The target was a CDI immunity protein domain-containing protein from Photorhabdus.

Target sequence: MNKEQISWLMTTKDYLYQDHGRDLYDVIYATLSEDKMSYKLFLKMASEGHGFSPSEGFSYALDQDWDIPEEFNEVTFFLGEYESLSISPNHFVQLMQYITDAYIQAYPNDKASVELYMEQLRERYP

Starting nanobody (VHH), numbered sequentially along the chain: EVQLVESGGGLVQAGGFLRLSCELRGSTFSNYAMAWFRQAPGKEREFVAGMSWSTKYAEFVKGRFTISRDNAKSTVYLQMSSLKPEDTAIYFCARLLGLRVLPSDEFYQYWGRGTQVTVSS

Predicted starting complex, target first:
């Protein structure tokens, strides 16, 4: 991946690292930098309640990844065999909005679609 | 690198059987989703079956196809029975780096070249 194509994401790093979003940033960075999927598809997948694993031993889980989705109460990140960090679903939505705002500045033609996915995500995790 | 190699396609009469194989090469983790998709000429690629911790089938193949895995061989199988001319398509193996099978092909990171299945009436 060309560093200029993900430079918009790199502008979010300090904020996320300081606001309990380190693992979220690292998952998204690995996903984009290794060409696993686009940010737009990553966000769409999250809006449908599905996590992702950009590499072995590095993943995150959303409600549809739980055995009983109705018991979902935290966004969980996994590093190796260990659960690394959890954040509340509401905080996850707040961090994703921050990242999406940076994405829109870089890719304004995608604004309508990513705003729709963010609305779906907010409705999923109020 | 990660590679998916399909085999087992061919020409078969309606009502017949085929077993497709998909060998995963270049990966050390077997818990991610593996799926079969198919594409008939002039049609969009569509989900057939997939497995991770559990199995999922498209409605149109219910009861006729069975997906299975042999972890020792890093291979996923699609056992196809009661084949119909409508099953004629190229069958693709795909891998999603996630724990759940998703029916939309847009989420899958790795794809095989496909294997042709032709069902004569």
């Amino acid at each position: 991946m060309n560093k200029e194509q993900i430079s918009w994401l790199m502008t979010t790093k300090d904020y996320l690292y300081q606001d309990h979003g380190r693992d979220l940033y690292d998952v998204i960075y690995a996903t984009l930098s290794e060409d696993k999927m686009s940010y737009k598809l990553f966000l769409k997948m999250a809006s449908e309640g599905h996590g992702f694993s950009p590499s072995e031993g590095f993943s995150y889980a959303l409600d549809q990844d739980w055995d009983i989705p109705e018991e979902f109460n935290e966004v969980t990140f996994f590093l190796g065999e260990y659960e690394s960090l959890s954040i509340s679903p509401n905080h996850f939505v707040q961090l994703m909005q921050y990242i999406t705002d940076a994405y829109i500045q870089a890719y304004p033609n995608d604004k309508a679609s990513v705003e729709l996915y963010m609305e779906q995500l907010r409705e999923r995790y109020p | 690198e990660v590679q998916l190699v399909e085999s087992g396609g061919g020409l078969v009469q309606a009502g017949g059987f085929l077993r497709l194989s998909c060998e995963l090469r270049g990966s050390t983790f077997s818990n991610y989703a593996m799926a079969w998709f198919r594409q008939a000429p002039g049609k969009e690629r569509e989900f057939v079956a997939g497995m991770s911790w559990s199995t999922k089938y498209a409605e149109f193949v219910k009861g006729r196809f069975t997906i299975s895995r042999d972890n020792a061989k890093s291979t996923v199988y699609l056992q196809m029975s009661s084949l119909k001319p409508e099953d004629t398509a190229i069958y693709f193996c795909a891998r999603l780096l996630g724990l759940r099978v998703l029916p939309s092909d847009e989420f899958y990171q790795y794809w095989g070249r496909g294997t042709q299945v032709t069902v004569s009436s």

All structures and binding effects described here are model predictions, and experiments might show otherwise.

The first mutant was Y57V+E106G+Q109A. In the binder's CDR3, E106 had formed a salt bridge with target K44 and rested against L41, while Q109 had hydrogen-bonded to the target's K36 backbone and packed against K36 and F52. Y57, in CDR2, had no persistent target contact. The predicted effect was a looser hold, and the starting design was kept. No reliable pose emerged. Removing two contacting side chains probably mattered, although the mutations' effects could not be separated.

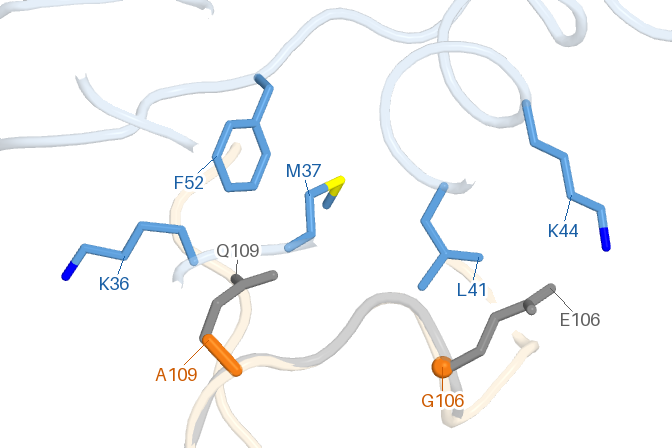
Q109A and E106G are overlaid on the earlier pose near target K36, L41, K44 and F52, with old side chains gray, new ones orange and target residues blue. The close-ups each come from a single predicted structure, whose polar contacts are dashed; a bond that most other predictions lack is treated as absent in the text.

L102R replaced a CDR3 leucine that lay against target M45 and H50. This mutant was predicted to bind more weakly than the starting design. The arginine could not be placed with confidence, but its charge may have been a poor match for the nonpolar surface of the methionine.

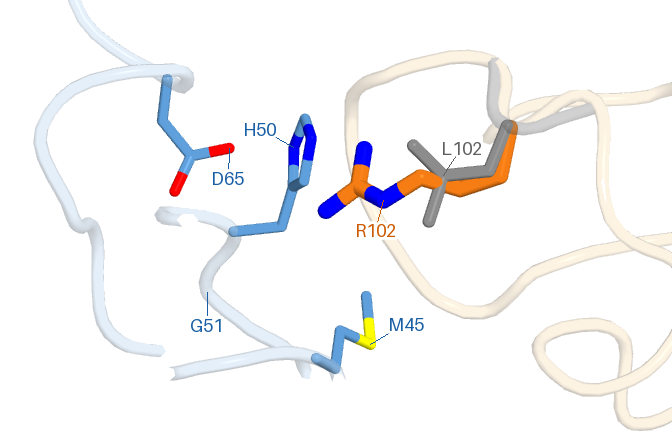
L102R is overlaid on the earlier pose near target M45 and H50.

L97V+G98I+E106N altered three CDR3 positions. L97 had packed against target K36 and F52 and shared a backbone-to-backbone hydrogen bond with S53, G98 had no steady contact, and E106 had engaged target L41 and K44. This form was predicted to grip less tightly and was dropped. Its geometry was uncertain. Adjacent β-branched residues might have distorted the loop, or the loss of the acidic side chain might have been responsible.

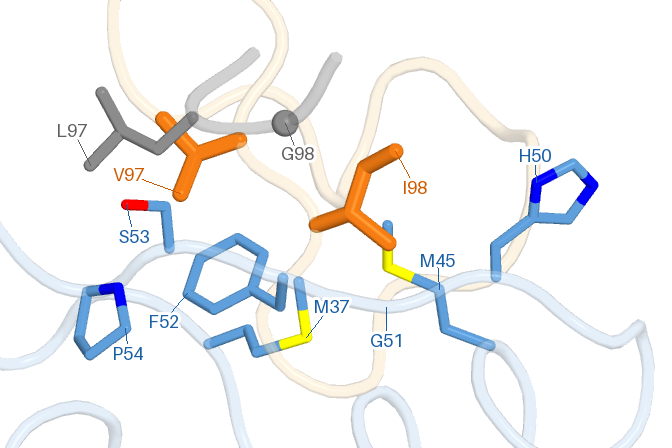
L97V and G98I are overlaid on the earlier pose near target G51, F52 and S53.

E106N was then made alone, at the glutamate paired with target K44. The modelled hold was looser than that of the starting design. No dependable contacts could be assigned, but neutral asparagine cannot form a salt bridge, suggesting that the charge or reach of glutamate was useful here.

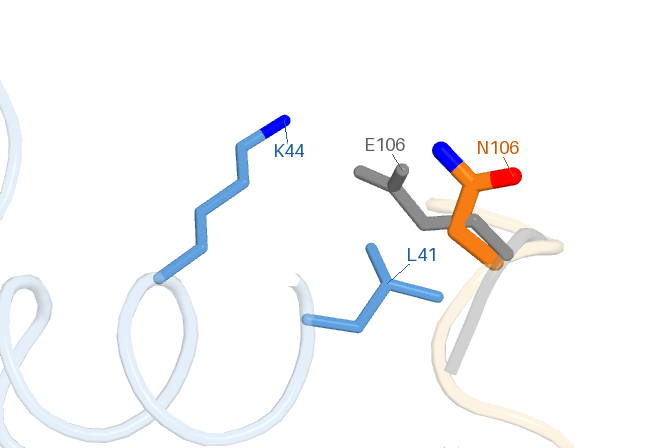
E106N is overlaid on the earlier pose beside target L41 and K44.

L96N+L97G+Q109A changed CDR3 residue L96, which only grazed target M45, along with the two binder residues lying against target K36 and F52. Computed binding was weaker than for the starting design, and the pose was unresolved. Glycine and alanine would leave much of the surface around target F52 uncovered, a plausible cause that this combination could not establish.

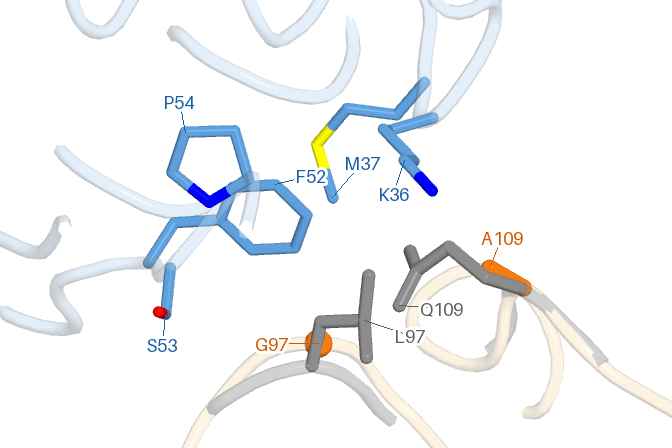
L97G and Q109A are overlaid on the earlier pose near target K36, F52 and S53.

T28R replaced a CDR1 threonine that packed against target E56 and hydrogen-bonded to it. The T28R form was predicted to grip less tightly than the starting design. The model gave no trustworthy placement. Although arginine complements glutamate in charge, it may have been too long for a contact that threonine made at close range.

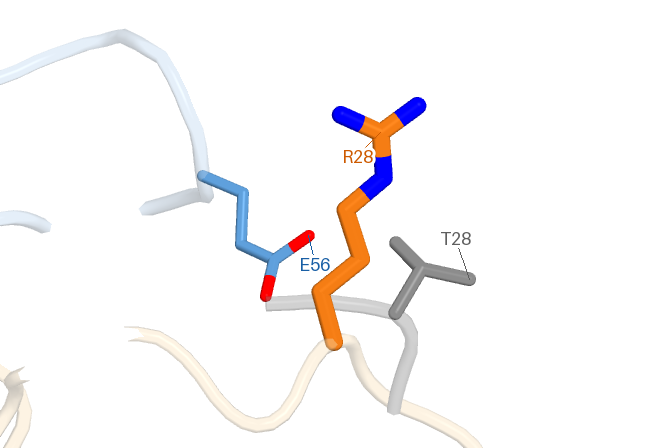
T28R is shown with target E56.

L102W put an aromatic residue in place of the leucine on target M45 and H50. The predicted result was a looser hold, so leucine stayed. New contacts were uncertain. Since both tryptophan and arginine fared worse, the site probably preferred a side chain of moderate size, with hydrophobicity alone being insufficient.

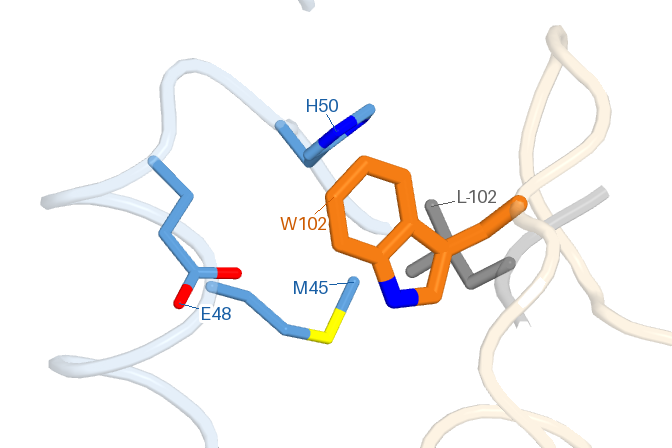
L102W is shown with target M45, E48 and H50.

L97E introduced an acid where leucine had rested on target K36 and F52. This mutant was expected to bind more weakly than the starting design and had no well-defined binding mode. Any attraction to the lysine apparently failed to compensate for placing a charge against the phenylalanine ring.

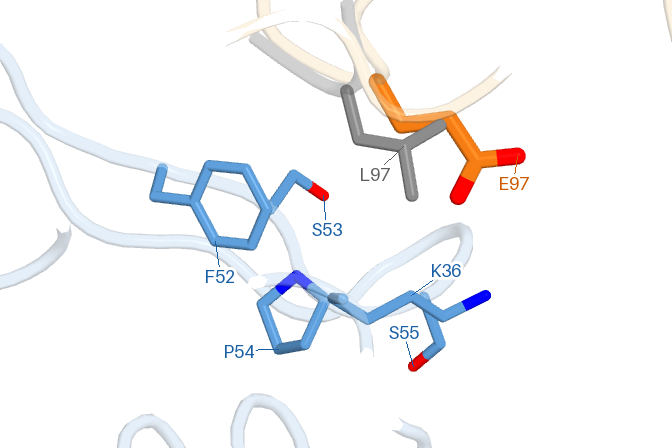
L97E is overlaid on the earlier pose near target K36, F52 and S53.

T28N+L96I+R100K combined three conservative mutations. T28 had bonded to target E56, L96 had brushed target M45, and R100, in CDR3, had hydrogen-bonded to the backbone of target Q64 and W66. This form gripped less tightly in the prediction, leaving the starting design in place. It could not be positioned reliably. Altered side-chain shapes may have disturbed hydrogen bonding, but no single mutation could be blamed.

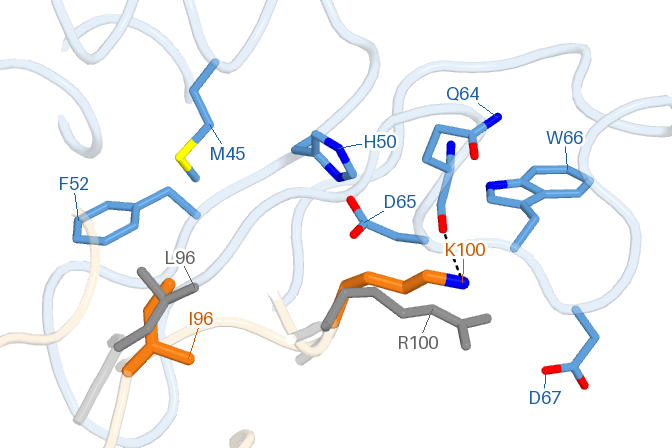
R100K and L96I are shown with target M45, Q64, D65 and W66.

Y32N shortened a CDR1 tyrosine that lay against target S53 and hydrogen-bonded to it. The predicted hold was far tighter, and this mutant became the best design so far. N32 made only marginal contact with target S53, while binder L99 gained packing against target A61 and D65. Removing the ring may have let CDR3 settle against the target, since the asparagine's own contact did not explain the gain.

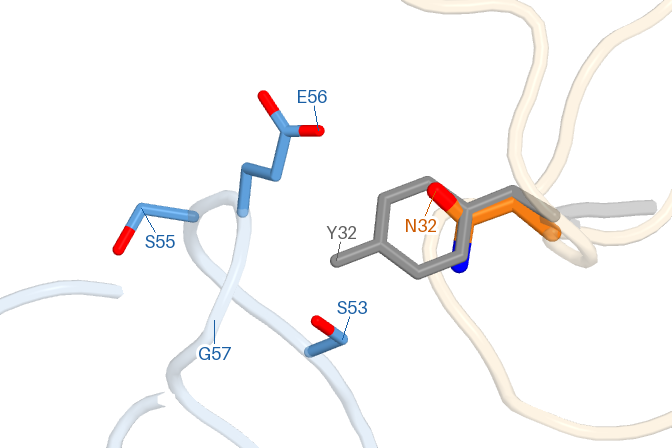
Y32N is shown with target S53, S55, E56 and G57.

R100S was made in the Y32N background, where R100 hydrogen-bonded to the backbone of target Q64, D65 and W66 and formed a salt bridge with D67. This binder was predicted to bind more strongly than the best design so far, and R100S was carried forward. S100 hydrogen-bonded to target H50 and D65. A short polar residue may have fitted with less strain, or at a lower cost in flexibility, than arginine.

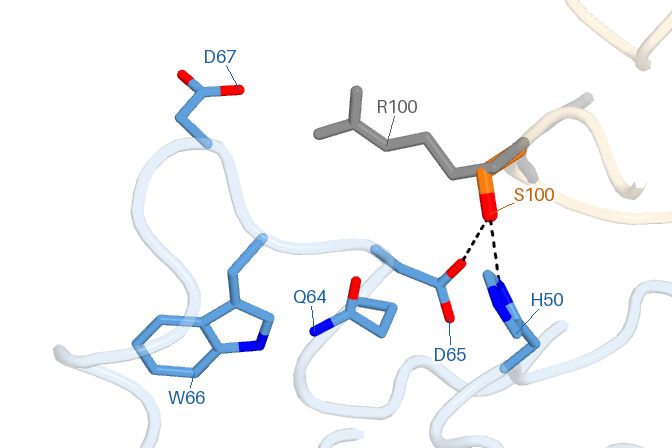
R100S is shown with target H50, Q64, D65, W66 and D67.

L96Y+L97P+L99Y replaced three CDR3 leucines. L96 had skimmed target M45, L97 had engaged target K36, F52 and S53, and L99 had packed against target A61 and D65. This form was predicted to grip far less tightly than Y32N+R100S and was discarded. Its pose was unreliable. Proline restricts the backbone and has no amide hydrogen, so it might have disrupted the pairing with target S53, though the larger tyrosines could also have interfered.

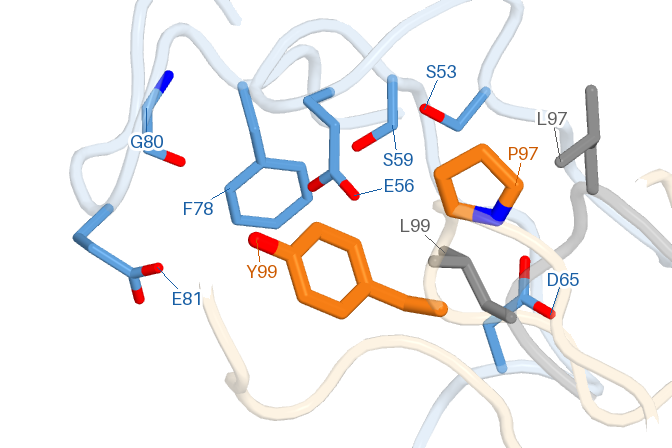
L99Y and L97P are shown with target S53, E56, S59 and D65.

F107H changed a CDR3 phenylalanine seated against the target helix bearing L41, K44 and M45. The computed hold was far looser, and phenylalanine was retained. No confident arrangement was obtained, but the smaller, more polar histidine ring probably matched this largely hydrophobic patch poorly.

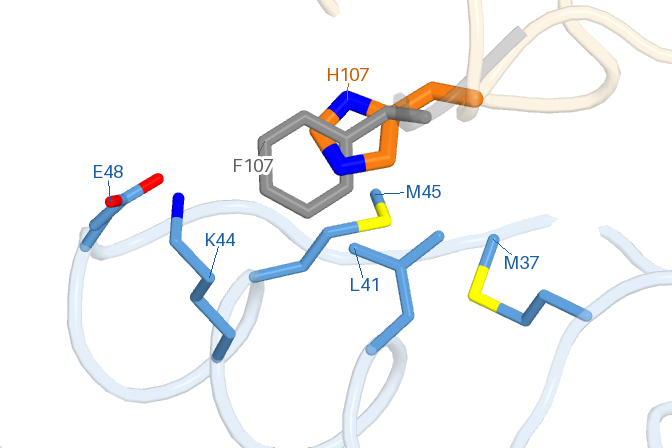
F107H is shown with target M37, L41, K44 and M45.

L97I+G98L+V101S altered the leucine on target K36 and F52 and two lightly engaged CDR3 residues: G98, near target G51, F52 and S53, and V101, near target H50. This mutant was predicted to bind far more weakly than the best design so far. Its contacts could not be determined. Crowding at binder position 98 was one possible cause, and altered branching at position 97 another.

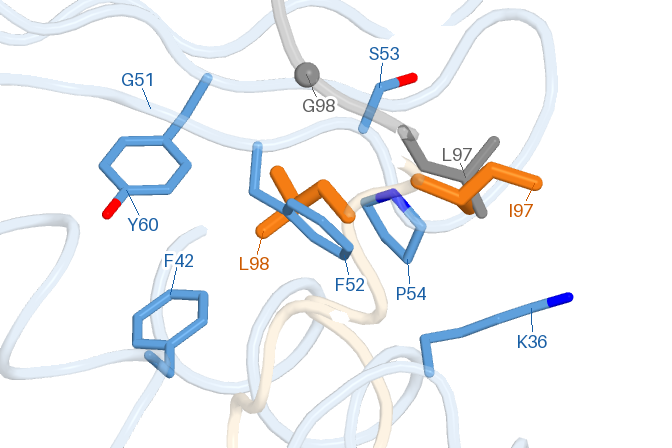
L97I and G98L are overlaid on the earlier pose near target K36, G51, F52 and S53.

G98A+L99G+S100G changed consecutive CDR3 residues. G98 had lightly touched target G51 to S53, L99 had rested on target A61 and D65, and S100 had hydrogen-bonded to target H50 and D65. The modelled grip was far less tight, and the mutant was set aside. No clear pose was found. The new glycines removed contacting side chains and may also have made the loop too flexible.

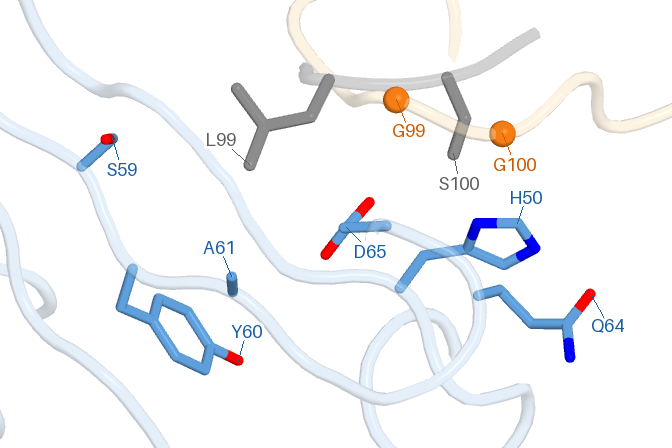
L99G and S100G are shown with target H50, A61 and D65.

G98H alone added a ring where glycine had scarcely met target G51, F52 and S53. The predicted hold was far looser than that of Y32N+R100S. H98 packed against target M45, H50 and G51 and hydrogen-bonded to H50, D65 and the G51 backbone. However, binder L99 lost its packing on target A61 and D65, and binder S100 lost its bond to target H50. Histidine thus appeared to gain its contacts by displacing its neighbors from more useful ones.

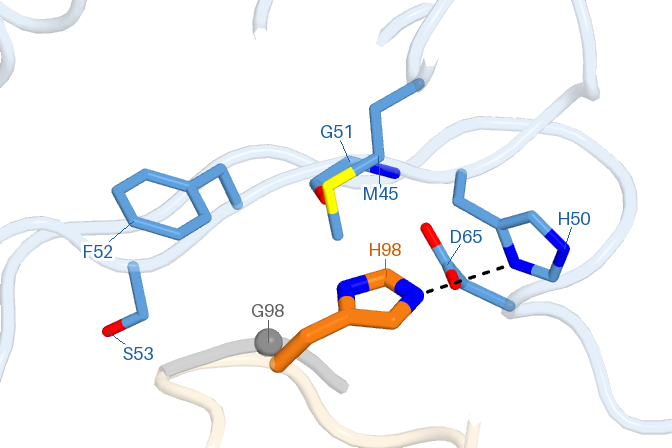
G98H is shown with target M45, H50, G51 and D65.

W53R+G98A+S104E involved three positions with little prior contact. W53, in CDR2, had grazed target D65, W66 and D67, G98 had skirted target G51 to S53, and S104, in CDR3, had no lasting partner. This binder was predicted to bind more strongly than the best design so far, and all three mutations were kept. R53 formed a salt bridge with target D67 and hydrogen-bonded to the D65 backbone, A98 packed against target F52, and E104 sat near the like-charged target E48. Elsewhere, binder T28 regained its hydrogen bond to target E56 and binder S100 gained packing on target H50, while binder L99 lost packing on target A61. The new charge pair and the added methyl group may have outweighed some repulsion, but none of these mutations was tested alone.

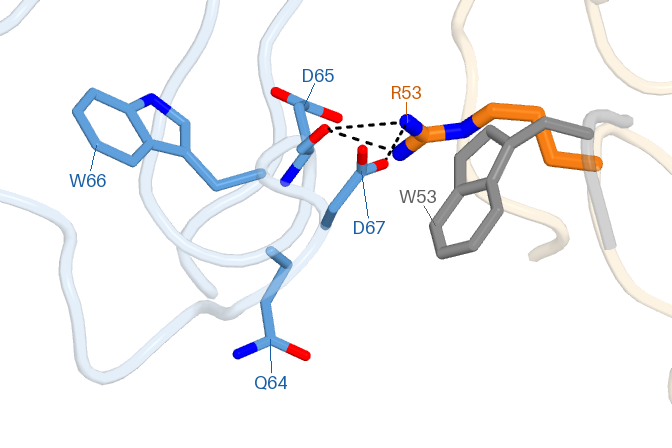
W53R is shown with target Q64, D65, W66 and D67.

The best design overall was Y32N+W53R+G98A+R100S+S104E. It was predicted to bind far more strongly than the starting nanobody, and its interface was modelled with confidence.

Final sequence: EVQLVESGGGLVQAGGFLRLSCELRGSTFSNNAMAWFRQAPGKEREFVAGMSRSTKYAEFVKGRFTISRDNAKSTVYLQMSSLKPEDTAIYFCARLLALSVLPEDEFYQYWGRGTQVTVSS

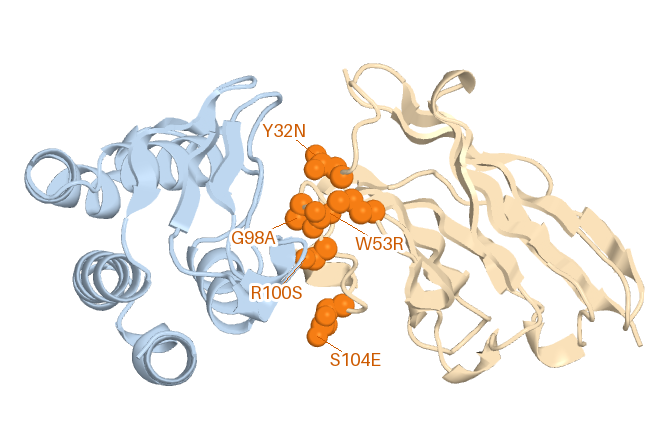
The whole final complex is shown with the target pale blue, the binder pale orange and side chains that differ from the start as orange spheres.

Taken together, the predictions favored an interface carried by hydrophobic CDR3 residues: L97 against target K36 and F52, with its backbone bonded to S53; L102 against target M45 and H50; and F107 against target M37, L41, K44 and M45. Around these, they favored an acid at binder position 106 for target K44, a small polar residue at 100 for target H50 and D65, and short hydroxyl side chains at 27 and 28 for target E56. Binder Q109 and Y110 supplied hydrogen bonds to target K36, although Y110, like S27, was never varied. Asparagine was strongly preferred to tyrosine at binder position 32. Arginine at 53, facing target D67, and alanine at 98 were supported only as part of a combination, and the accompanying E104 made no evidently favorable contact. The predictions argued against charged or more polar replacements at the hydrophobic positions, large side chains at 28, 98 or 102, and loss of the charge at 106. With less certainty, they also disfavored replacing contacting CDR3 residues with glycine or proline.